# Editing a minibinder against a Nonomuraea DNA ligase

The target is an ATP-dependent DNA ligase from Nonomuraea, possibly just one domain of it.

Target sequence: MKNLTAREIVVGGWKPGKGRRSGGIGSLVMGVFTPDGLTYVGHVGTGFTDADLEELHDLLGPLEVGHSPFTHPVPWRNRWVRPDLVGEVAYTMWTDERRLRHPVWRRLRPDKLPAEVTL

Starting binder: MLEDISKYRAISMKLENGSSKYRPKSVDEVFKDAKFSELYLSKKPNKNGIYKGKVKDSKGNIYTGYFYKL

A model of the two together, with the target as the first chain:
Amino acid sequence: MKNLTAREIVVGGWKPGKGRRSGGIGSLVMGVFTPDGLTYVGHVGTGFTDADLEELHDLLGPLEVGHSPFTHPVPWRNRWVRPDLVGEVAYTMWTDERRLRHPVWRRLRPDKLPAEVTL
Amino acid sequence: MLEDISKYRAISMKLENGSSKYRPKSVDEVFKDAKFSELYLSKKPNKNGIYKGKVKDSKGNIYTGYFYKL
């Protein structure tokens, strides 16, 4: 049984792909806004077309910042960006740790403001 | 095509001849400062509704970037 839900997320960073360093994105660091600020909800590393990755690379470059935009520590070594991009992911459920389980990238949502992306 | 800048949101921009490593201001701050500039966009957006384009700020600096029609 497939039960996929879609939701908006804010891109707060990215992690380079393993084994391929052609300036490639391996995954995106996802967040949502809570009263405490930008809350990490997981990494999404699948669902991208080659065109998606090229577009994201172009969009994220100018947004890069030297520190995490997330309120709490985020796992892994990540490149951080201003949280100005909103995307849509599909996922199966929220975990008990407030992560999106099995996230799959769907599309950018330039029609959405980051501040609108909450729980 | 010359567009009304107030009808667009800048998603990402960089100085046309600048280093990609240098990001002194947020996209929103740059776009606000360019409110007297000319916005030139590609004729059609991509599948996500995003236009490629150029904007010139009040000091004559040219930025290339990505824009969404509000």

Every structure here is a computed model, so each effect on binding is a prediction, not a measurement.

## 1. Positions 12 and 68

Problem: What happens with arginine in place of the binder's Ser12 and isoleucine in place of Tyr68, both on strands?

Solution: The design is predicted to bind far worse than the start. Ser12 originally hydrogen-bonds to the backbone of target Leu59, and Tyr68 rests on target Pro110 and Asp111. Arginine may crowd the first site or isoleucine underfill the second, but the new pose is too uncertain to tell.

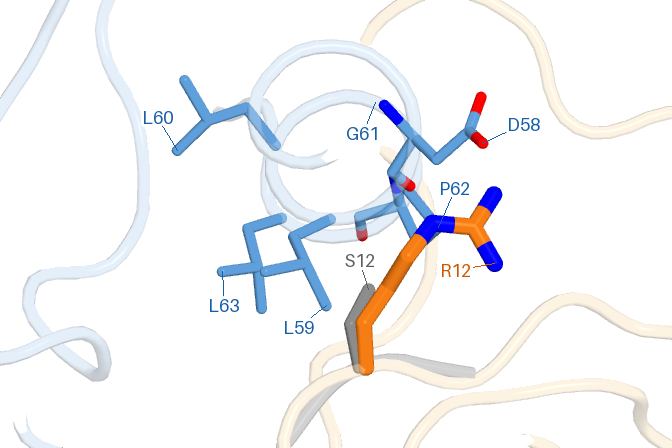
Arginine in place of Ser12, overlaid on the earlier pose near target Leu59 and Pro62, with the old side chain gray, the new orange and target residues blue. Here and below, any dashes link polar atoms that lie close in one sampled model; the text goes by what most predictions agree on, which may be fewer bonds.

## 2. Positions 9, 20, 26 and 48

Problem: How about histidine in place of strand residue Arg9, plus loop edits putting phenylalanine in place of Ser20, threonine in place of Ser26 and glutamine in place of Asn48?

Solution: Predicted binding is reduced, with no reliable pose. The serines contribute little contact beforehand, whereas Asn48 hydrogen-bonds to target Glu55 and Arg9 to the target backbone at Pro110 and Lys112. Histidine may lack arginine's reach.

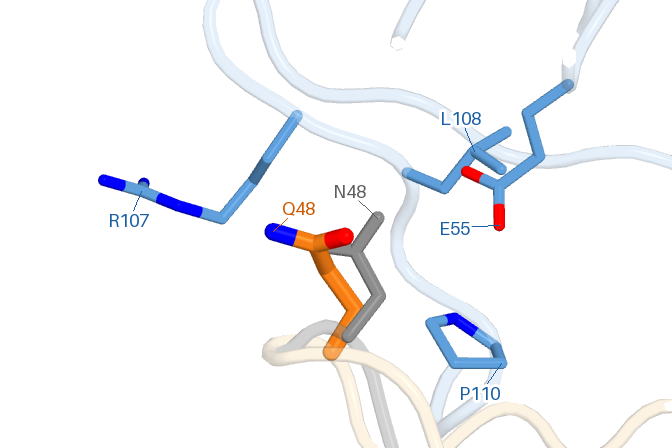
Glutamine in place of Asn48, near target Glu55 and Leu108.

## 3. Positions 12 and 46

Problem: What if arginine in place of Ser12 accompanies threonine in place of loop residue Asn46?

Solution: This design comes out behind in the prediction. Its placement is uncertain, but both edits replace hydrogen-bonding residues: Ser12 bonds to target Leu59, and Asn46 to target Glu55.

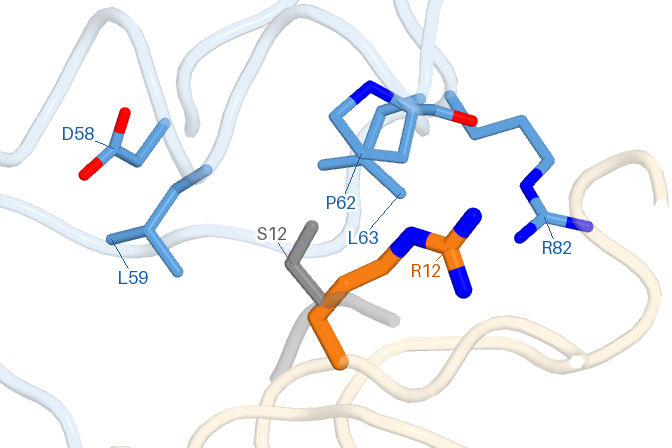
Arginine in place of Ser12, near target Leu59, Pro62 and Leu63.

## 4. Positions 23 and 48

Problem: How do the loops respond to leucine in place of Arg23 and aspartate in place of Asn48?

Solution: The pair is expected to enhance affinity and becomes the current lead. Position 23, previously without a steady partner, forms a backbone hydrogen bond with target Arg82, perhaps helped by removing a positive charge. Position 48 trades its bond to target Glu55 for contact with Leu108. Binder Ile11 and Ile50 gain packing on target Leu59 and Leu108, respectively.

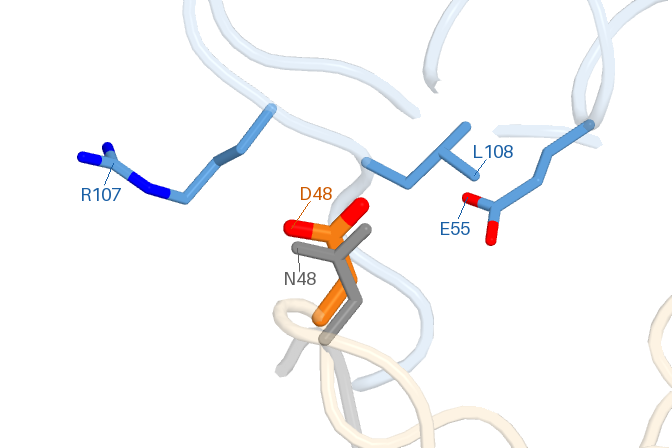
Aspartate in place of Asn48, near target Glu55 and Leu108.

## 5. Position 50

Problem: What does tryptophan in place of strand residue Ile50 do?

Solution: It is predicted to be deleterious. Isoleucine sits against target Leu108 and Pro110, while tryptophan meets charged Glu55 instead, suggesting that its ring fits that nonpolar patch poorly.

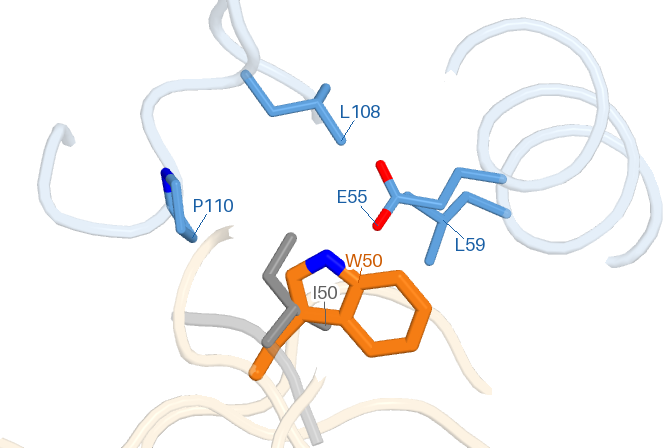
Tryptophan in place of Ile50, near target Glu55, Leu108 and Pro110.

## 6. Positions 11, 20, 47 and 66

Problem: What follows from tryptophan in place of Ile11 and isoleucine in place of Tyr66 on the strands, with leucine in place of Ser20 and asparagine in place of Lys47 in loops?

Solution: Predicted binding is greatly reduced, and no dependable pose emerges. In the current lead, Ile11 touches target Leu59 and Pro110, Ser20 bonds to the backbone of target Pro62, and Tyr66 bonds to target Asp58. Lys47 forms a salt bridge with target Asp52, which neutral asparagine cannot reproduce. Any of these edits could be responsible.

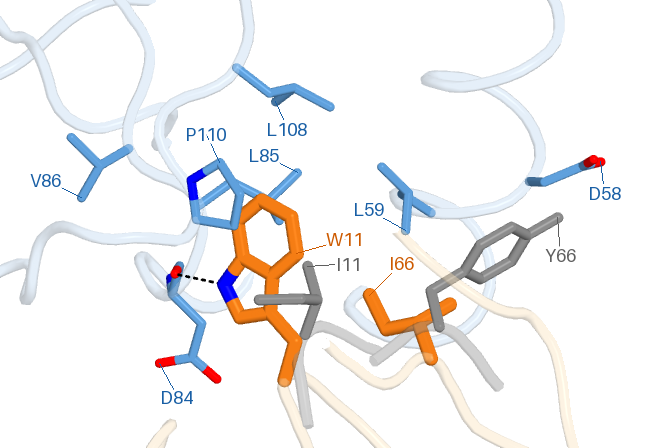
Tryptophan in place of Ile11 and isoleucine in place of Tyr66, near target Asp58, Leu59 and Pro110.

## 7. Position 11

Problem: How does valine in place of Ile11 fare?

Solution: It is predicted to bind better and becomes the current lead. Valine only grazes target Leu59 and Pro110, where isoleucine packs. However, binder Ser20 now reaches target Leu63, and binder Val27 meets target Arg82 and Asp84. The smaller residue may let the binder settle differently, although Ile50 leaves target Leu108 and Tyr66 loses its bond to target Asp58.

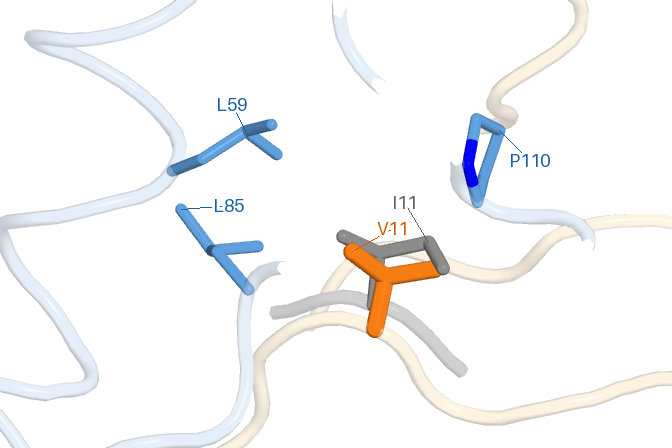
Valine in place of Ile11, near target Leu59, Leu85 and Pro110.

## 8. Positions 12, 21, 25 and 66

Problem: What about aspartate in place of Ser12 and phenylalanine in place of Tyr66, with isoleucine in place of Lys21 and asparagine in place of Lys25 in a loop?

Solution: The design falls far behind in the prediction. Position 12 loses its bond to target Leu59, leaving a charge against nonpolar residues, a plausible cost. Position 21 loses its backbone bond to target Arg82, while 25 and 66 keep their contacts. Binder Arg9, Ser20 and Val27 also lose interactions.

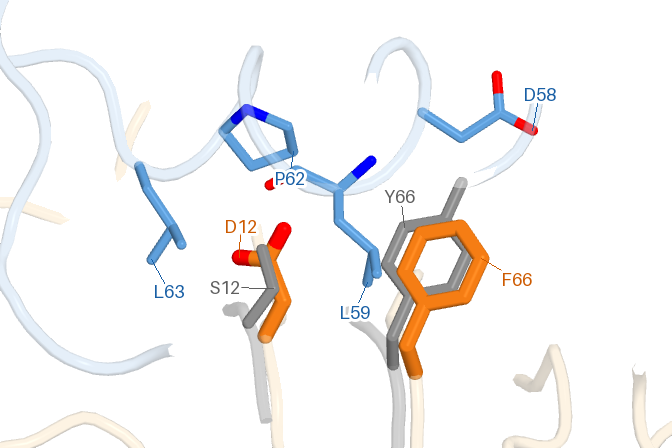
Aspartate in place of Ser12 and phenylalanine in place of Tyr66, near target Asp58, Leu59 and Leu63.

## 9. Position 25

Problem: What is the effect of tryptophan in place of Lys25?

Solution: The edit is expected to reduce affinity. The backbone bond to target Arg82 survives, but binder Ser20 and Val27 slip off target Leu63 and Arg82, respectively. The bulky ring may disturb the loop.

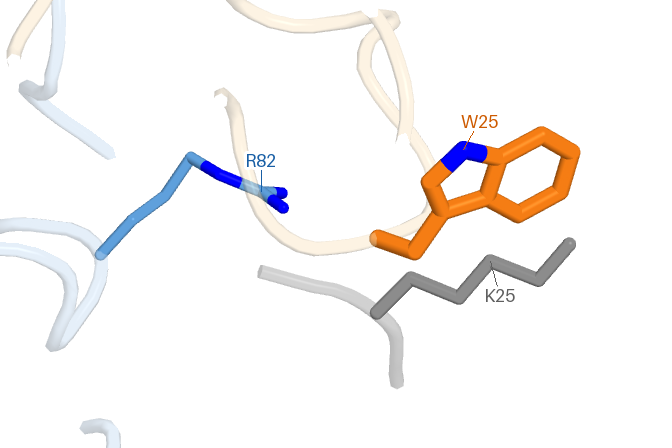
Tryptophan in place of Lys25, beside target Arg82.

## 10. Positions 36 and 37

Problem: What comes of the loop edits asparagine in place of Phe36 and alanine in place of Ser37?

Solution: Predicted binding is reduced. Neither position steadily touches the target before or after, yet binder Ser20, Lys25 and Val27 lose contacts, suggesting an indirect effect on the binder's shape.

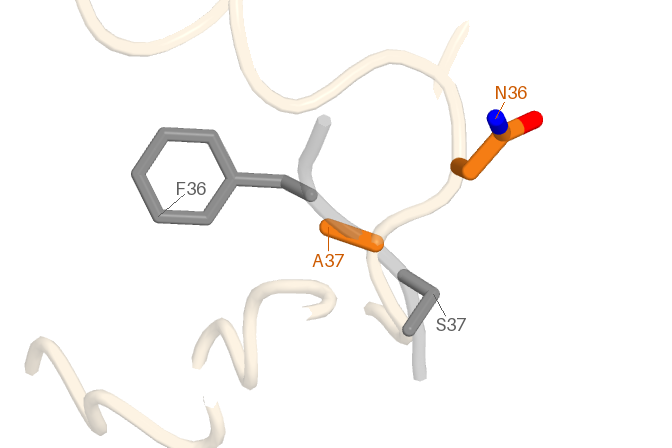
Asparagine in place of Phe36 and alanine in place of Ser37, with the old binder overlaid on the new pose and no target residue nearby.

## 11. Positions 27 and 66

Problem: How does serine in place of helix residue Val27 combine with phenylalanine in place of Tyr66?

Solution: The combination is predicted to bind worse. Serine keeps the backbone bond to target Asp84 and adds a hydrogen bond there, but gives up valine's packing on Arg82 and Asp84, which may matter more. Position 66 keeps its contacts.

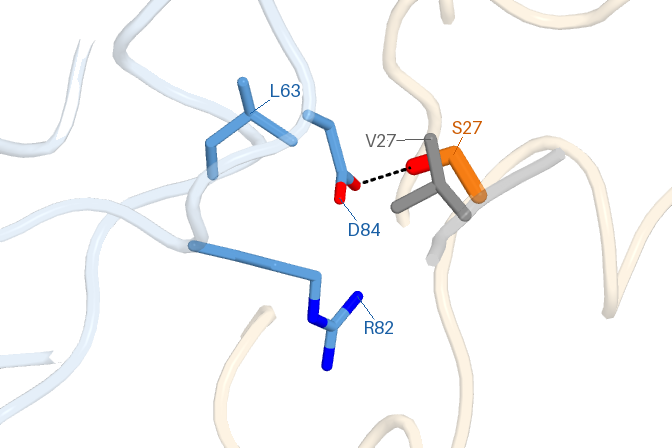
Serine in place of Val27, near target Leu63, Arg82 and Asp84.

## 12. Positions 12, 20, 48 and 66

Problem: What results from valine in place of Ser12, phenylalanine in place of Ser20, leucine in place of Asp48 and tryptophan in place of Tyr66?

Solution: This set is predicted to be strongly deleterious, with no trustworthy pose. Leucine removes a like charge beside target Glu55, but both serine hydroxyls disappear from near the target backbone at Leu59 and Pro62. Tryptophan also adds bulk by target Asp58. The effects cannot be separated.

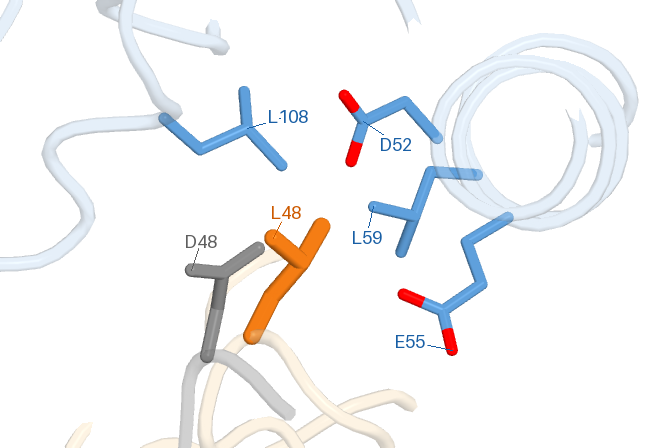
Leucine in place of Asp48, near target Glu55 and Leu108.

## 13. Positions 6 and 66

Problem: What happens with lysine in place of loop residue Ser6 and phenylalanine in place of Tyr66?

Solution: Predicted binding is essentially unchanged, and the current lead stays. Position 6 has no steady partner either way. Phenylalanine covers target Asp58 and Leu59 as tyrosine does, so the hydroxyl seems dispensable here.

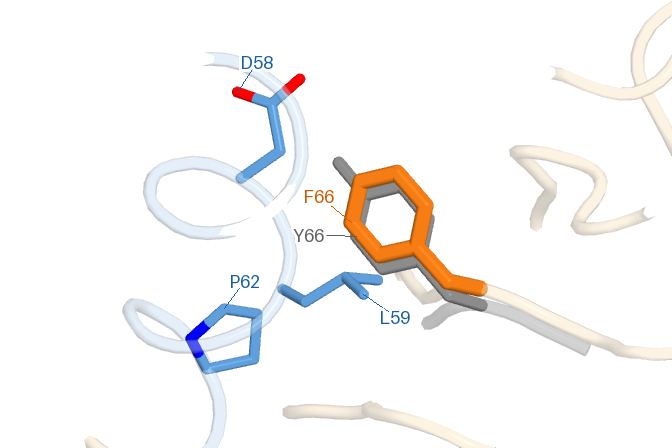
Phenylalanine in place of Tyr66, near target Asp58 and Leu59.

## 14. Positions 37 and 64

Problem: How about alanine in place of Ser37 with isoleucine in place of strand residue Thr64?

Solution: The design comes out ahead in the prediction and becomes the current lead. Neither position has lasting target contact before or after, so contacts do not explain the gain. Alanine also appears in design 10, hinting that the loss there involves Phe36.

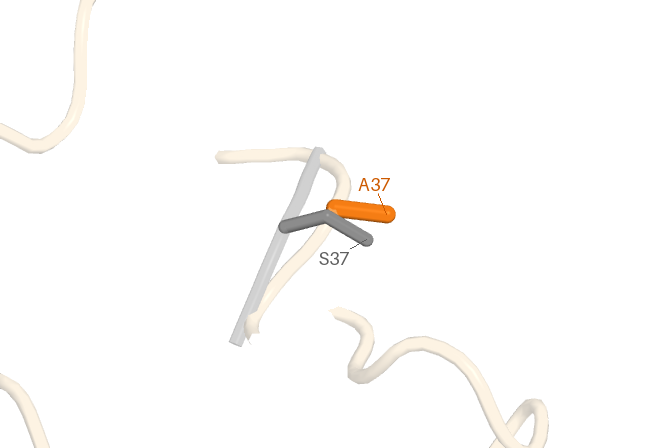
Alanine in place of Ser37, with no target residue close enough to show.

## 15. Positions 27 and 66

Problem: On this lead, what do serine in place of Val27 and phenylalanine in place of Tyr66 do?

Solution: They are expected to reduce affinity sharply. Position 27 loses its packing and its backbone bond to target Asp84, and position 66 leaves target Pro62. Binder Arg9 and Val11 also lose contacts around target Pro110 to Leu113, although Asp48 regains target Leu108.

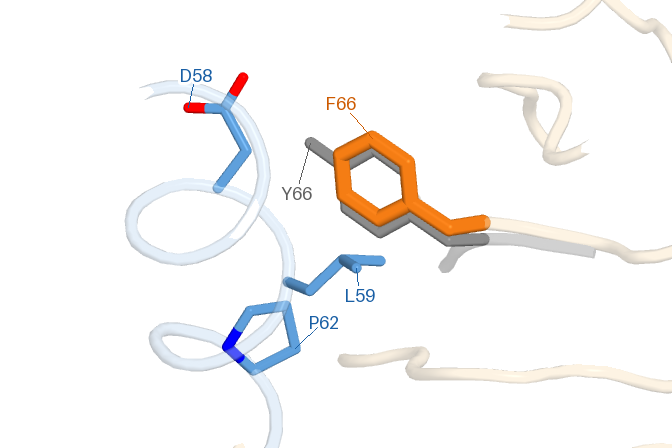
Phenylalanine in place of Tyr66, near target Asp58, Leu59 and Pro62.

## 16. Position 27

Problem: What does serine in place of Val27 do alone?

Solution: Predicted binding is much reduced. Serine merely brushes target Leu63 and Asp84, while binder Val11 loses target Pro110 and binder Tyr22 loses target Pro69 and Pro83. This edit alone could account for design 15, probably because valine's branched, nonpolar side chain helps seat the helix.

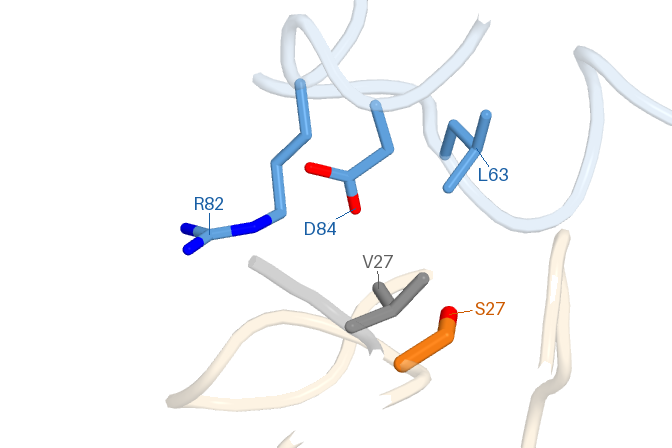
Serine in place of Val27, near target Leu63, Arg82 and Asp84.

## 17. Positions 21, 34, 42 and 66

Problem: What follows from the loop edits glutamate in place of Lys21, leucine in place of Ala34 and glutamate in place of Ser42, plus phenylalanine in place of Tyr66?

Solution: Predicted binding is improved, making this the current lead. Position 21 exchanges its backbone bond to target Arg82 for packing on Val65 and a bond to the Gly66 backbone. Binder Ser20 and Leu23 gain backbone bonds to Arg82, and Val11 reaches target Leu85, though Ser20 and Tyr22 lose packing. Phe66 keeps target Asp58 and Leu59 but not Pro62, and positions 34 and 42 still lack steady contact. The loop rearrangement may help, but no edit is isolated.

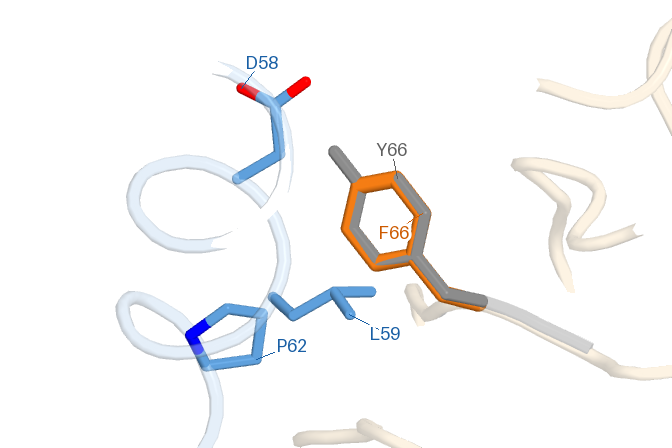
Phenylalanine in place of Tyr66, near target Asp58, Leu59 and Pro62.

## What this target wants

Design 17 is the best overall, carrying the edits from designs 4, 7 and 14 too. It is predicted to bind far better than the start, with a confidently modelled interface.

Final binder: MLEDISKYRAVSMKLENGSSEYLPKSVDEVFKDLKFAELYLEKKPNKDGIYKGKVKDSKGNIYIGFFYKL

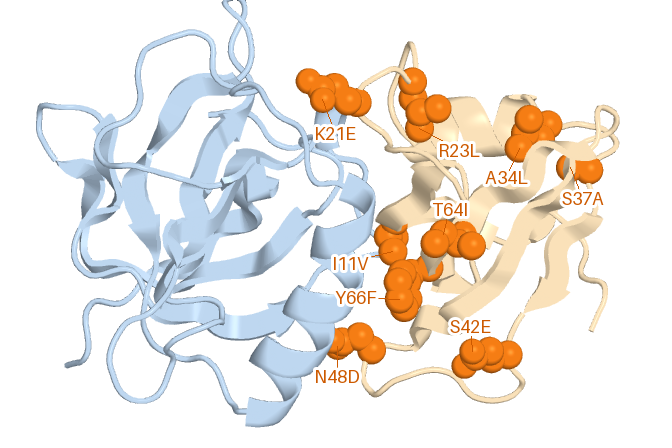
The final complex, with the target pale blue, the binder pale orange and changed side chains as orange spheres.

The predictions favor modest nonpolar side chains at the binder's packing sites: Val11 against target Leu85 and Pro110, Val27 against Leu63 and Asp84, and Ile50 against Leu59 and Pro110. Aromatic rings suit binder position 66, over target Asp58 and Leu59, and position 68, over Pro110 and Asp111.

Favored designs also keep binder Arg9, Ser12 and Ser20 bonded to the target backbone, with Asn46 and positively charged Lys47 facing the acidic patch at target Asp52 and Glu55. The binder's loop from 20 to 25 holds target Arg82 through backbone bonds.

The models argue against tryptophan at binder positions 25 or 50 and serine at 27. Replacing Ser12 or Ser20 also looks risky, though those edits are only tested alongside others.